The binder, a nanobody, covered a patch of an Arcicella Uma2 family endonuclease where hydrophobic side chains from helices, strands and loops lay among several acidic ones. No experiment stands behind the structures or binding outcomes here; all were computed.

Target sequence: MLTVSEKIYTVTEYFELEKTSEVKHEFVEGHLIEMPGEKKIANRIAGSLYALLLQLLNQEIFDVYFQDVRLSTVKGKRYRYLDVMVVPTIDDEDEYTVHQAVLVAEILSPTTEKTDRNEKLKEYSKIPTLQYYLLISQEEPVIELYRRNGAIFEYLFFTDKTERIDLPFFDVSFTLNDIYKKIL

Starting binder: QVQLVESGGGLVQAGGSLRLSCAASGFTLSSFLARWYRQAPGKEREWVAAILFKIDSTYYADSVKGRFTISRDNAKNTVYLQMNSLKPEDTAVYYCNVLTSPRRADAQNYWGQGTQVTVSA

A model of the two together, with the target as the first chain:
């Protein structure tokens, strides 16, 4: 269950609050949504993906962020925290927020709701640079991939550790086992 | 032989315009990312603009947004930087940079020799 503020905040108030708050919040049209705690296994899976992407991708072109960096999905109105993001390394003067993610990934918790997922999919699909949205189970070796193909996103569903995920935009591939290894 | 050659620099009055060109030879326009950098005397080199070829996505430093435009011409194997409303603080040597692959294993990184831009008050 997520804590959502009753007070409506301006985006400026949100930015100031986030500088001093002990807990991170997502911002949705004036409402603050408190970020839930994360299980150790989810943290390990996110870290595994982070390390894998650093190994595979040209770091002269892409930064890989591991938590705590904000994604602007609708400027001035919607801000999210992803578990892992791949973003062009192009110099950006914003210290806390990225705008141009190419890949975003979430480690699913048992409390993730279909309505919340549908809203996020709609938001992320409007990011012009976005090529990949990964949803990674923390309970079993299952990965969902939304992959851009022109004006649409293709949905792919992987359920076996030996299955290979192709990311043609990056010209790389990996298996579910490369992410899950000795974790699951 | 792989080369990047910048041209189009020169002296211009404040408020004026210049178009820089970066012509590539020895490789095709399968390049992944092209960037423009600049370096003023006594300062560190700073990023100015970029274009990510696969999605035609353009990016700009805050100091140049709205004034500079990066573009490409695949037929001429050339990247451009259109600079409008130039200011004295835009004075620098401008460098073209090309990165050829999103993969760590295959990456090639090419730099041009630079072209001088001088903006008089």
């Amino acid at each position: 269950m997520l804590t959502v503020s009753e007070k409506i905040y301006t985006v400026t108030e949100y930015f100031e609050l986030e500088k001093t708050s002990e807990v991170k919040h997502e911002f949705v049209e004036g409402h603050l949504i408190e970020m839930p705690g994360e299980k150790k296994i989810a943290n390990r899976i996110a870290g595994s993906l982070y390390a894998l992407l650093l190994q595979l991708l040209n770091q002269e072109i892409f930064d890989v962020y591991f938590q705590d960096v904000r994604l602007s999905t609708v400027k001035g109105k919607r801000y999210r925290y992803l578990d892992v993001m791949v973003v062009p390394t192009i110099d950006d003067e914003d210290e806390y927020t990225v705008h141009q993610a190419v890949l975003v990934a979430e480690i699913l918790s048992p409390t993730t709701e279909k309505t919340d997922r549908n809203e996020k999919l709609k938001e992320y699909s409007k990011i012009p640079t976005l090529q990949y949205y990964l949803l990674i189970s923390q309970e079993e070796p299952v990965i969902e991939l939304y992959r851009r193909n022109g004006a649409i996103f293709e949905y792919l569903f992987f359920t076996d550790k030996t299955e290979r995920i192709d990311l043609p935009f990056f010209d790389v591939s990996f298996t579910l086992n490369d992410i899950y290894k000795k974790i699951l | 032989q792989v080369q990047l050659v910048e041209s189009g620099g020169g002296l211009v009055q404040a408020g004026g315009s210049l178009r820089l060109s970066c012509a590539a030879s020895g490789f095709t326009l399968s390049s992944f990312l092209a960037r423009w950098y600049r370096q003023a005397p006594g300062k560190e080199r700073e990023w100015v603009a970029a274009i990510l070829f696969k999605i035609d996505s353009t990016y700009y430093a805050d100091s140049v947004k709205g004034r500079f435009t990066i573009s490409r011409d695949n037929a001429k194997n050339t990247v451009y930087l259109q600079m409008n409303s130039l200011k004295p603080e835009d004075t620098a040597v401008y460098y073209c940079n090309v990165l050829t692959s999103p993969r760590r294993a295959d990456a090639q990184n090419y730099w041009g020799q630079g072209t001088q831009v001088t903006v008089s008050a």

Numbering runs sequentially along each chain, not by an antibody scheme. Residues belong to the binder unless marked as the target's.

## Mutant 1: R104->F, A107->D

In CDR3, R104 lay against target L57 and made a backbone hydrogen bond with target L56, while A107 grazed target N58. The double mutant was predicted to bind more loosely than the starting baseline. It had no reliable pose, so contacts could not explain why.

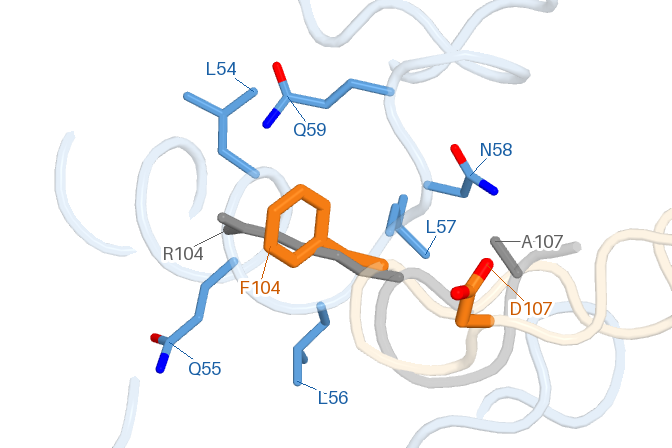
R104->F and A107->D near target L56, L57 and N58, with old side chains gray, new ones orange and target residues blue. These views use one predicted model apiece and draw its polar contacts as dashes; the text counts only contacts that most of the models share.

## Mutant 2: A50->V, Y59->V, R103->N

In CDR2, A50 touched target I90, and Y59 covered target P88, I90, Q100 and T129. R103 in CDR3 rested on target D171 and V172. Carrying these mutations, the binder was probably far weaker than the baseline. It could not be placed with confidence; shortening two well-engaged side chains may have cost too much.

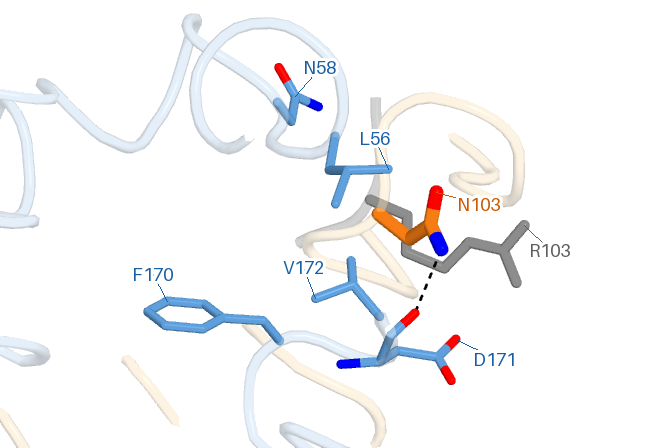
R103->N near target F170, D171 and V172.

## Mutant 3: Y59->F, R104->A, Q108->E

Y59 spanned the site around target I90, R104 met target L56 and L57, and Q108 in CDR3 had no lasting contact. Next to the baseline, this variant bound better in the model, and all three mutations were kept.

F59 retained all four partners without the hydroxyl, A104 kept the backbone bond, and E108 stayed clear of the target. D106 also no longer sat near the like-charged target D171. Relief of that repulsion may have helped, though no single mutation could be credited.

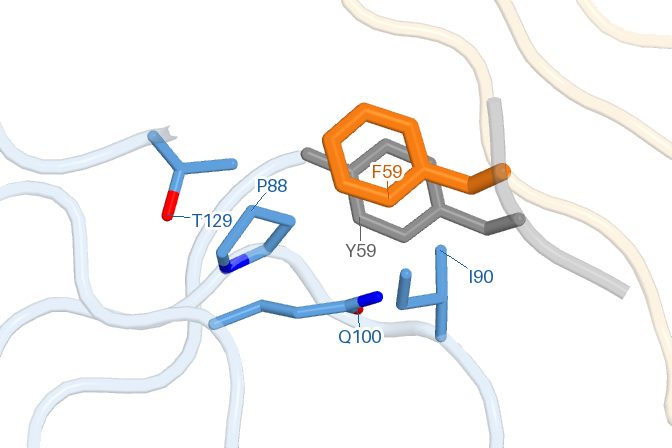
Y59->F among target P88, I90, Q100 and T129.

## Mutant 4: R103->M, N109->S

R103 lay on target D171, and N109 in CDR3 brushed target E60. The pair was expected to lower affinity sharply. Both new residues kept those contacts, but methionine cannot complement an aspartate's charge, a plausible though unisolated cause.

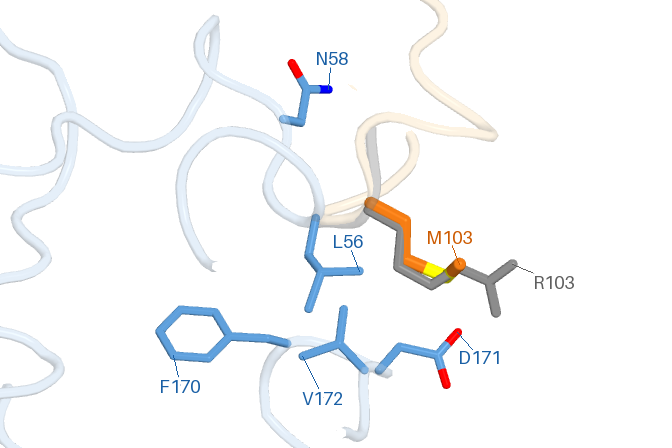
R103->M near target D171 and V172.

## Mutant 5: S57->Q, N109->K

S57 in CDR2 only just reached target T129, as N109 did target E60. With these mutations, predicted affinity increased, and the mutant became the baseline. Q57 now packed against target T129, and K109 formed a salt bridge with target E60. Longer side chains apparently closed two gaps at the rim.

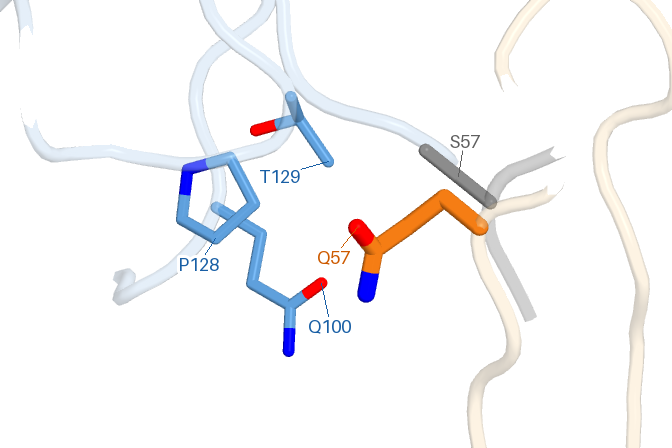
S57->Q near target Q100, P128 and T129.

## Mutant 6: R35->S, P102->R

R35 in CDR1 hydrogen-bonded to the backbone of target E60. P102 in CDR3 sat against target F62 and F170 and shared a backbone bond with target N58. The resulting binder was predicted to be much looser than the baseline. No dependable pose emerged. Losing the hydrogen bond and putting a charge among aromatic rings could each have hurt.

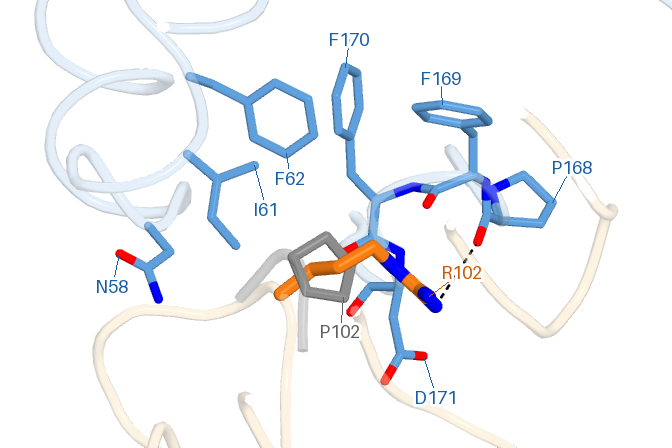
P102->R near target N58, F62 and F170.

## Mutant 7: R35->G, P102->F

These mutations again replaced R35, a partner of target E60, and the proline beside target F62 and F170. Carrying them, the binder was probably weaker than the baseline.

G35 made no stable contact. F102 reached target I61 and F169 as well as the proline's partners, but F32 in CDR1 lost its hold on target I61, F62 and F169, and D106 moved back near target D171. The new ring seemed to displace an existing one.

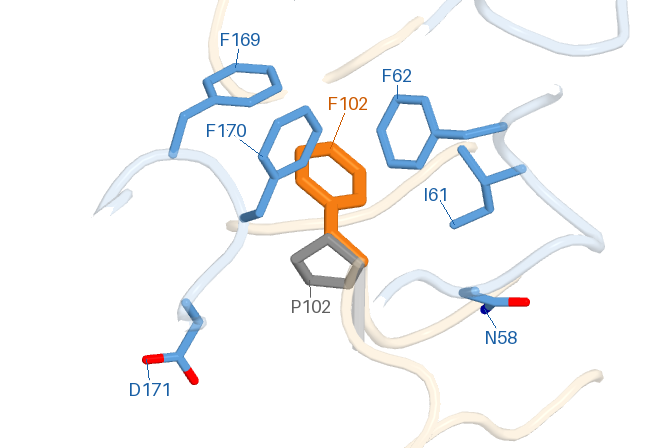
P102->F among target I61, F62, F169 and F170.

## Mutant 8: L99->Y, P102->S, R103->K

In CDR3, L99 lay on target E60 and I61, P102 on target F62 and F170, and R103 on target V172 and D171, forming a salt bridge with the latter. Against the baseline, this variant bound worse in the model.

Y99 gained a hydrogen bond to target E60, and S102 one to the backbone of target F170. However, S102 lost target F62, and K103 lost target V172 and the salt bridge despite its charge. The new bonds evidently did not compensate.

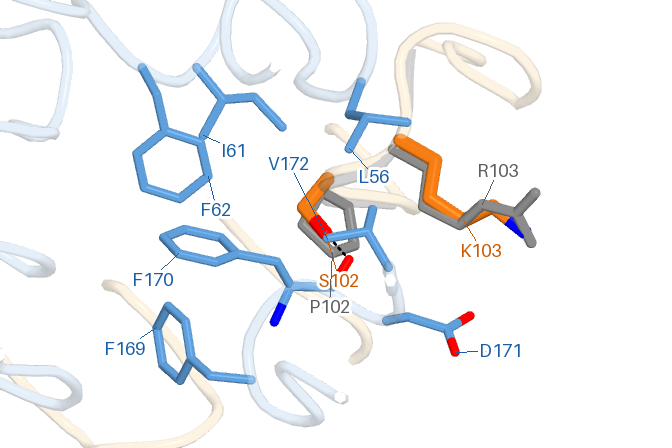
P102->S and R103->K near target F62, F170, D171 and V172.

## Mutant 9: F59->V, A107->P

F59 covered target P88, I90, Q100 and T129, and A107 skimmed target N58. These mutations were expected to lower affinity. P107 remained peripheral, while V59 held only target I90. L33, A50 and L52 gained contacts nearby, but W47, K54 and P102 each lost one. Valine was probably too small to replace the ring.

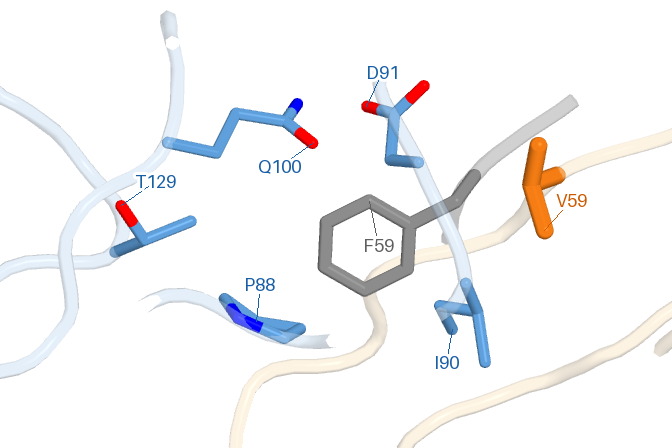
F59->V near target P88, I90, Q100 and T129.

## Mutant 10: Q57->S, P102->A

Q57 rested on target T129, and P102 on target F62 and F170. With both shortened, predicted affinity decreased. S57 hardly reached its partner, and A102 kept the backbone bond but lost target F62. Either loss of packing could have been responsible.

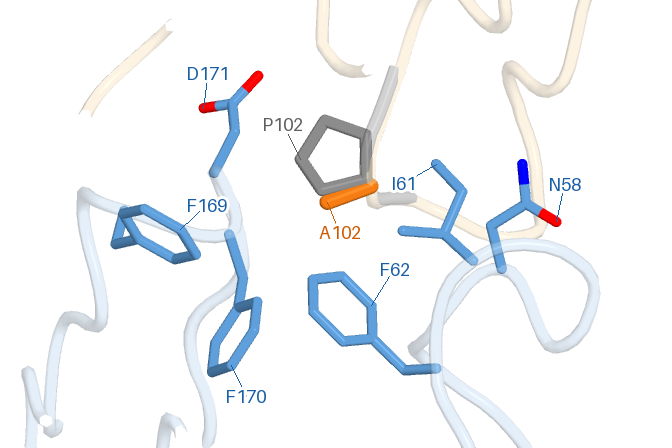
P102->A near target N58, F62 and F170.

## Mutant 11: R103->H

R103 paired with target D171 and leaned on target V172. With histidine there, the binder was predicted to be far looser than the baseline. Its pose was uncertain. Shorter and mostly neutral, histidine likely lacked arginine's reach and charge.

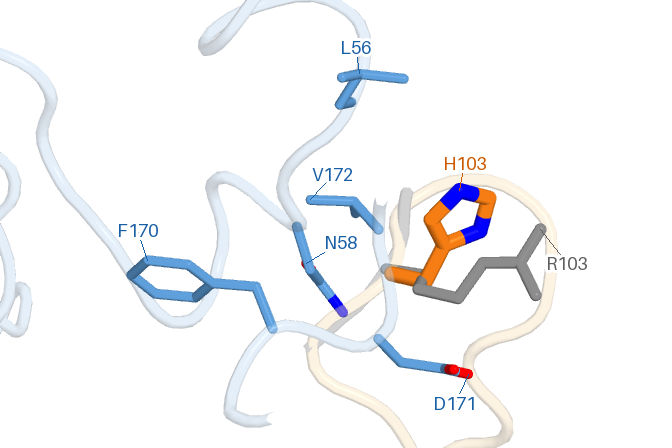
R103->H near target D171 and V172.

## Mutant 12: L52->A, A104->I

L52 in CDR2 lightly touched target P88 and F169, and A104 bonded through its backbone to target L56. Carrying both mutations, the binder was probably much weaker than the baseline. Without a trustworthy pose, a cavity at 52 could not be distinguished from a poor fit at 104.

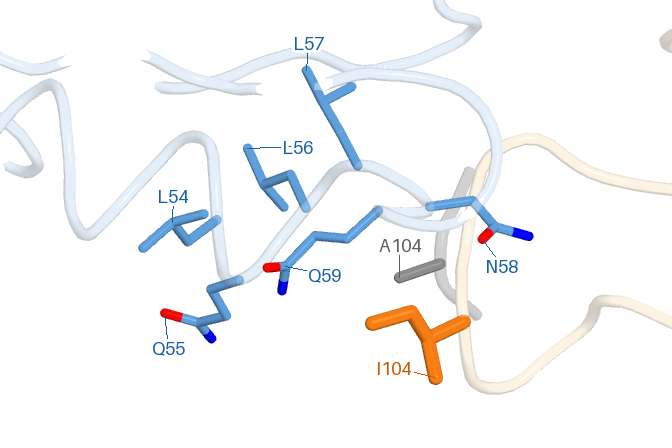
A104->I near target Q55, L56 and L57.

## Mutant 13: F53->W

F53 in CDR2 had no persistent contact with the target. Next to the baseline, the tryptophan variant bound better in the model and was carried forward. W53 made no steady contact either, so the interface did not explain the gain.

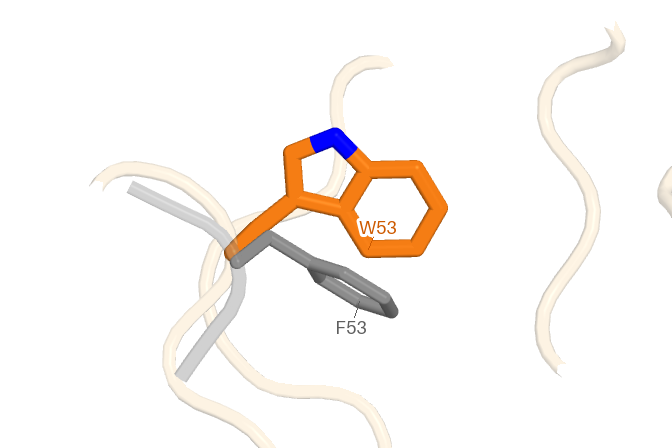
F53->W, with no target residue close enough to draw.

## Mutant 14: Q57->S

Q57 packed against target T129. Restoring serine alone was expected to lower affinity. That contact faded, and P102 also lost target F62. This isolated a benefit from glutamine, probably owed to its length.

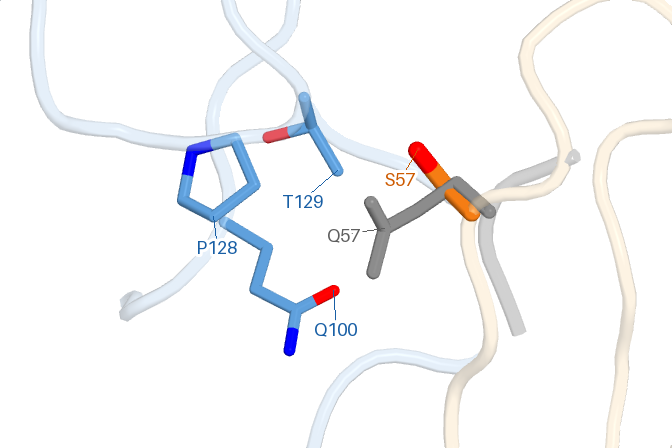
Q57->S near target Q100, P128 and T129.

## Mutant 15: L33->R

L33 in CDR1 lay against target I61. With arginine there, predicted affinity fell steeply. R33 still touched target I61 and added hydrogen bonds to the backbones of target I61 and T89, while P102 lost target F62. Burying a charge probably cost more than those bonds returned.

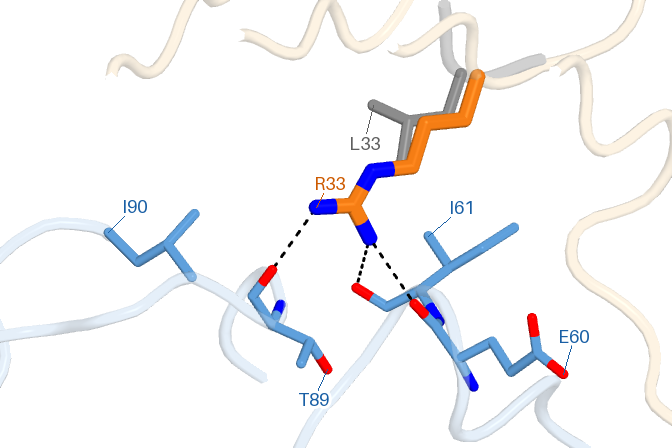
L33->R near target I61, T89 and I90.

## Mutant 16: L99->W

L99 touched target E60 and I61. The tryptophan mutant was predicted to bind more loosely than the baseline. W99 added target N58, and framework W47 gained target D91, but R35 and K109 both lost salt bridges to target E60, leaving R35 with a backbone bond. The bulky ring seemed to disturb that charge pairing.

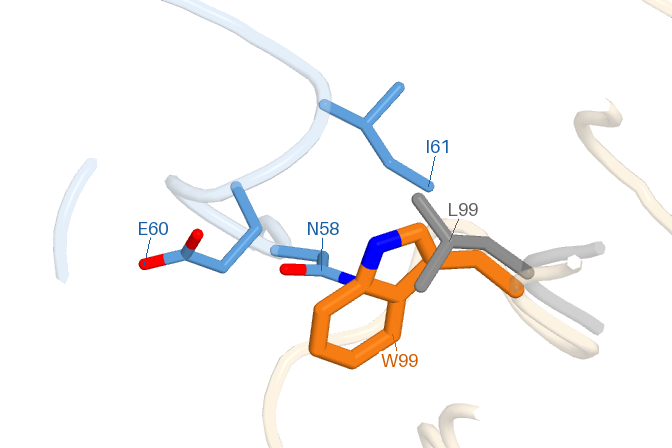
L99->W near target N58, E60 and I61.

## Mutant 17: P102->M

P102 sat against target F62 and F170. Carrying methionine, the binder was probably far weaker than the baseline. M102 added target F169, as did a hydrogen bond from K54, and I55 gained target T129. Yet F32 lost all three partners, as it had with F102, suggesting that larger residues here competed for its space.

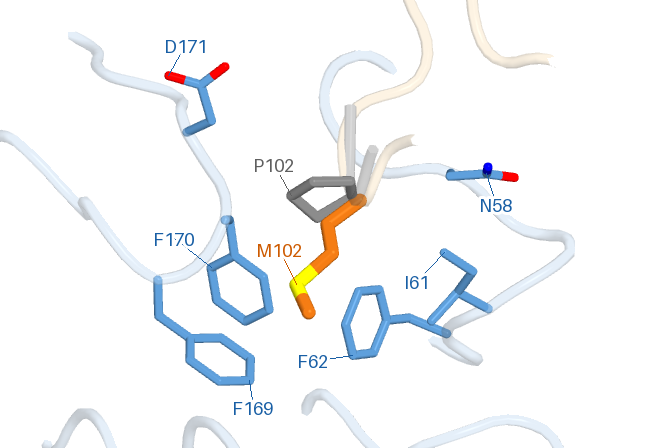
P102->M among target I61, F62, F169 and F170.

## What the target wants

The best design was mutant 13, which carried F53->W, S57->Q, Y59->F, R104->A, Q108->E and N109->K. It had a confidently modelled interface and was predicted to bind far better than the start.

Final binder: QVQLVESGGGLVQAGGSLRLSCAASGFTLSSFLARWYRQAPGKEREWVAAILWKIDQTFYADSVKGRFTISRDNAKNTVYLQMNSLKPEDTAVYYCNVLTSPRAADAEKYWGQGTQVTVSA

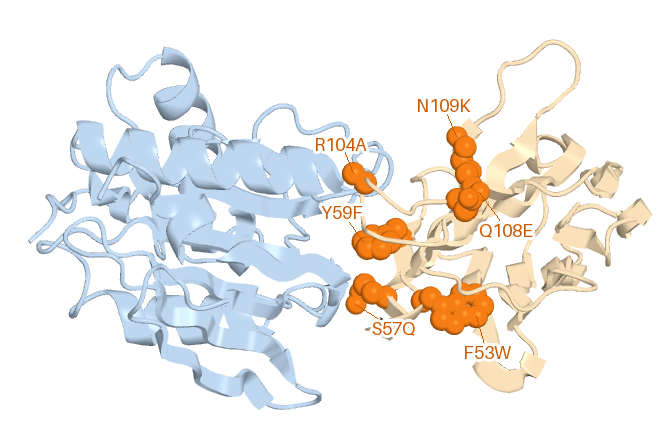
The final complex, with the target pale blue, the binder pale orange and side chains differing from the start as orange spheres.

The predictions favored a closely fitted hydrophobic center: F32, L33, L99 and P102 over target I61, F62, F169 and F170, with an aromatic ring at 59 spanning target P88, I90, Q100 and T129. Around it they favored arginine at 103 for target D171, R35 and K109 for target E60, and glutamine at 57 for target T129. Alanine sufficed at 104, whose hydrogen bond came from the backbone, and tryptophan was preferred at 53 for no visible reason.

They disfavored a charge at 33, extra bulk at 99 or 102, and a small residue at 59. Every mutant that replaced P102 or R103 fared worse, though often alongside other mutations. Added contacts were not favored when they displaced F32 or broke existing salt bridges.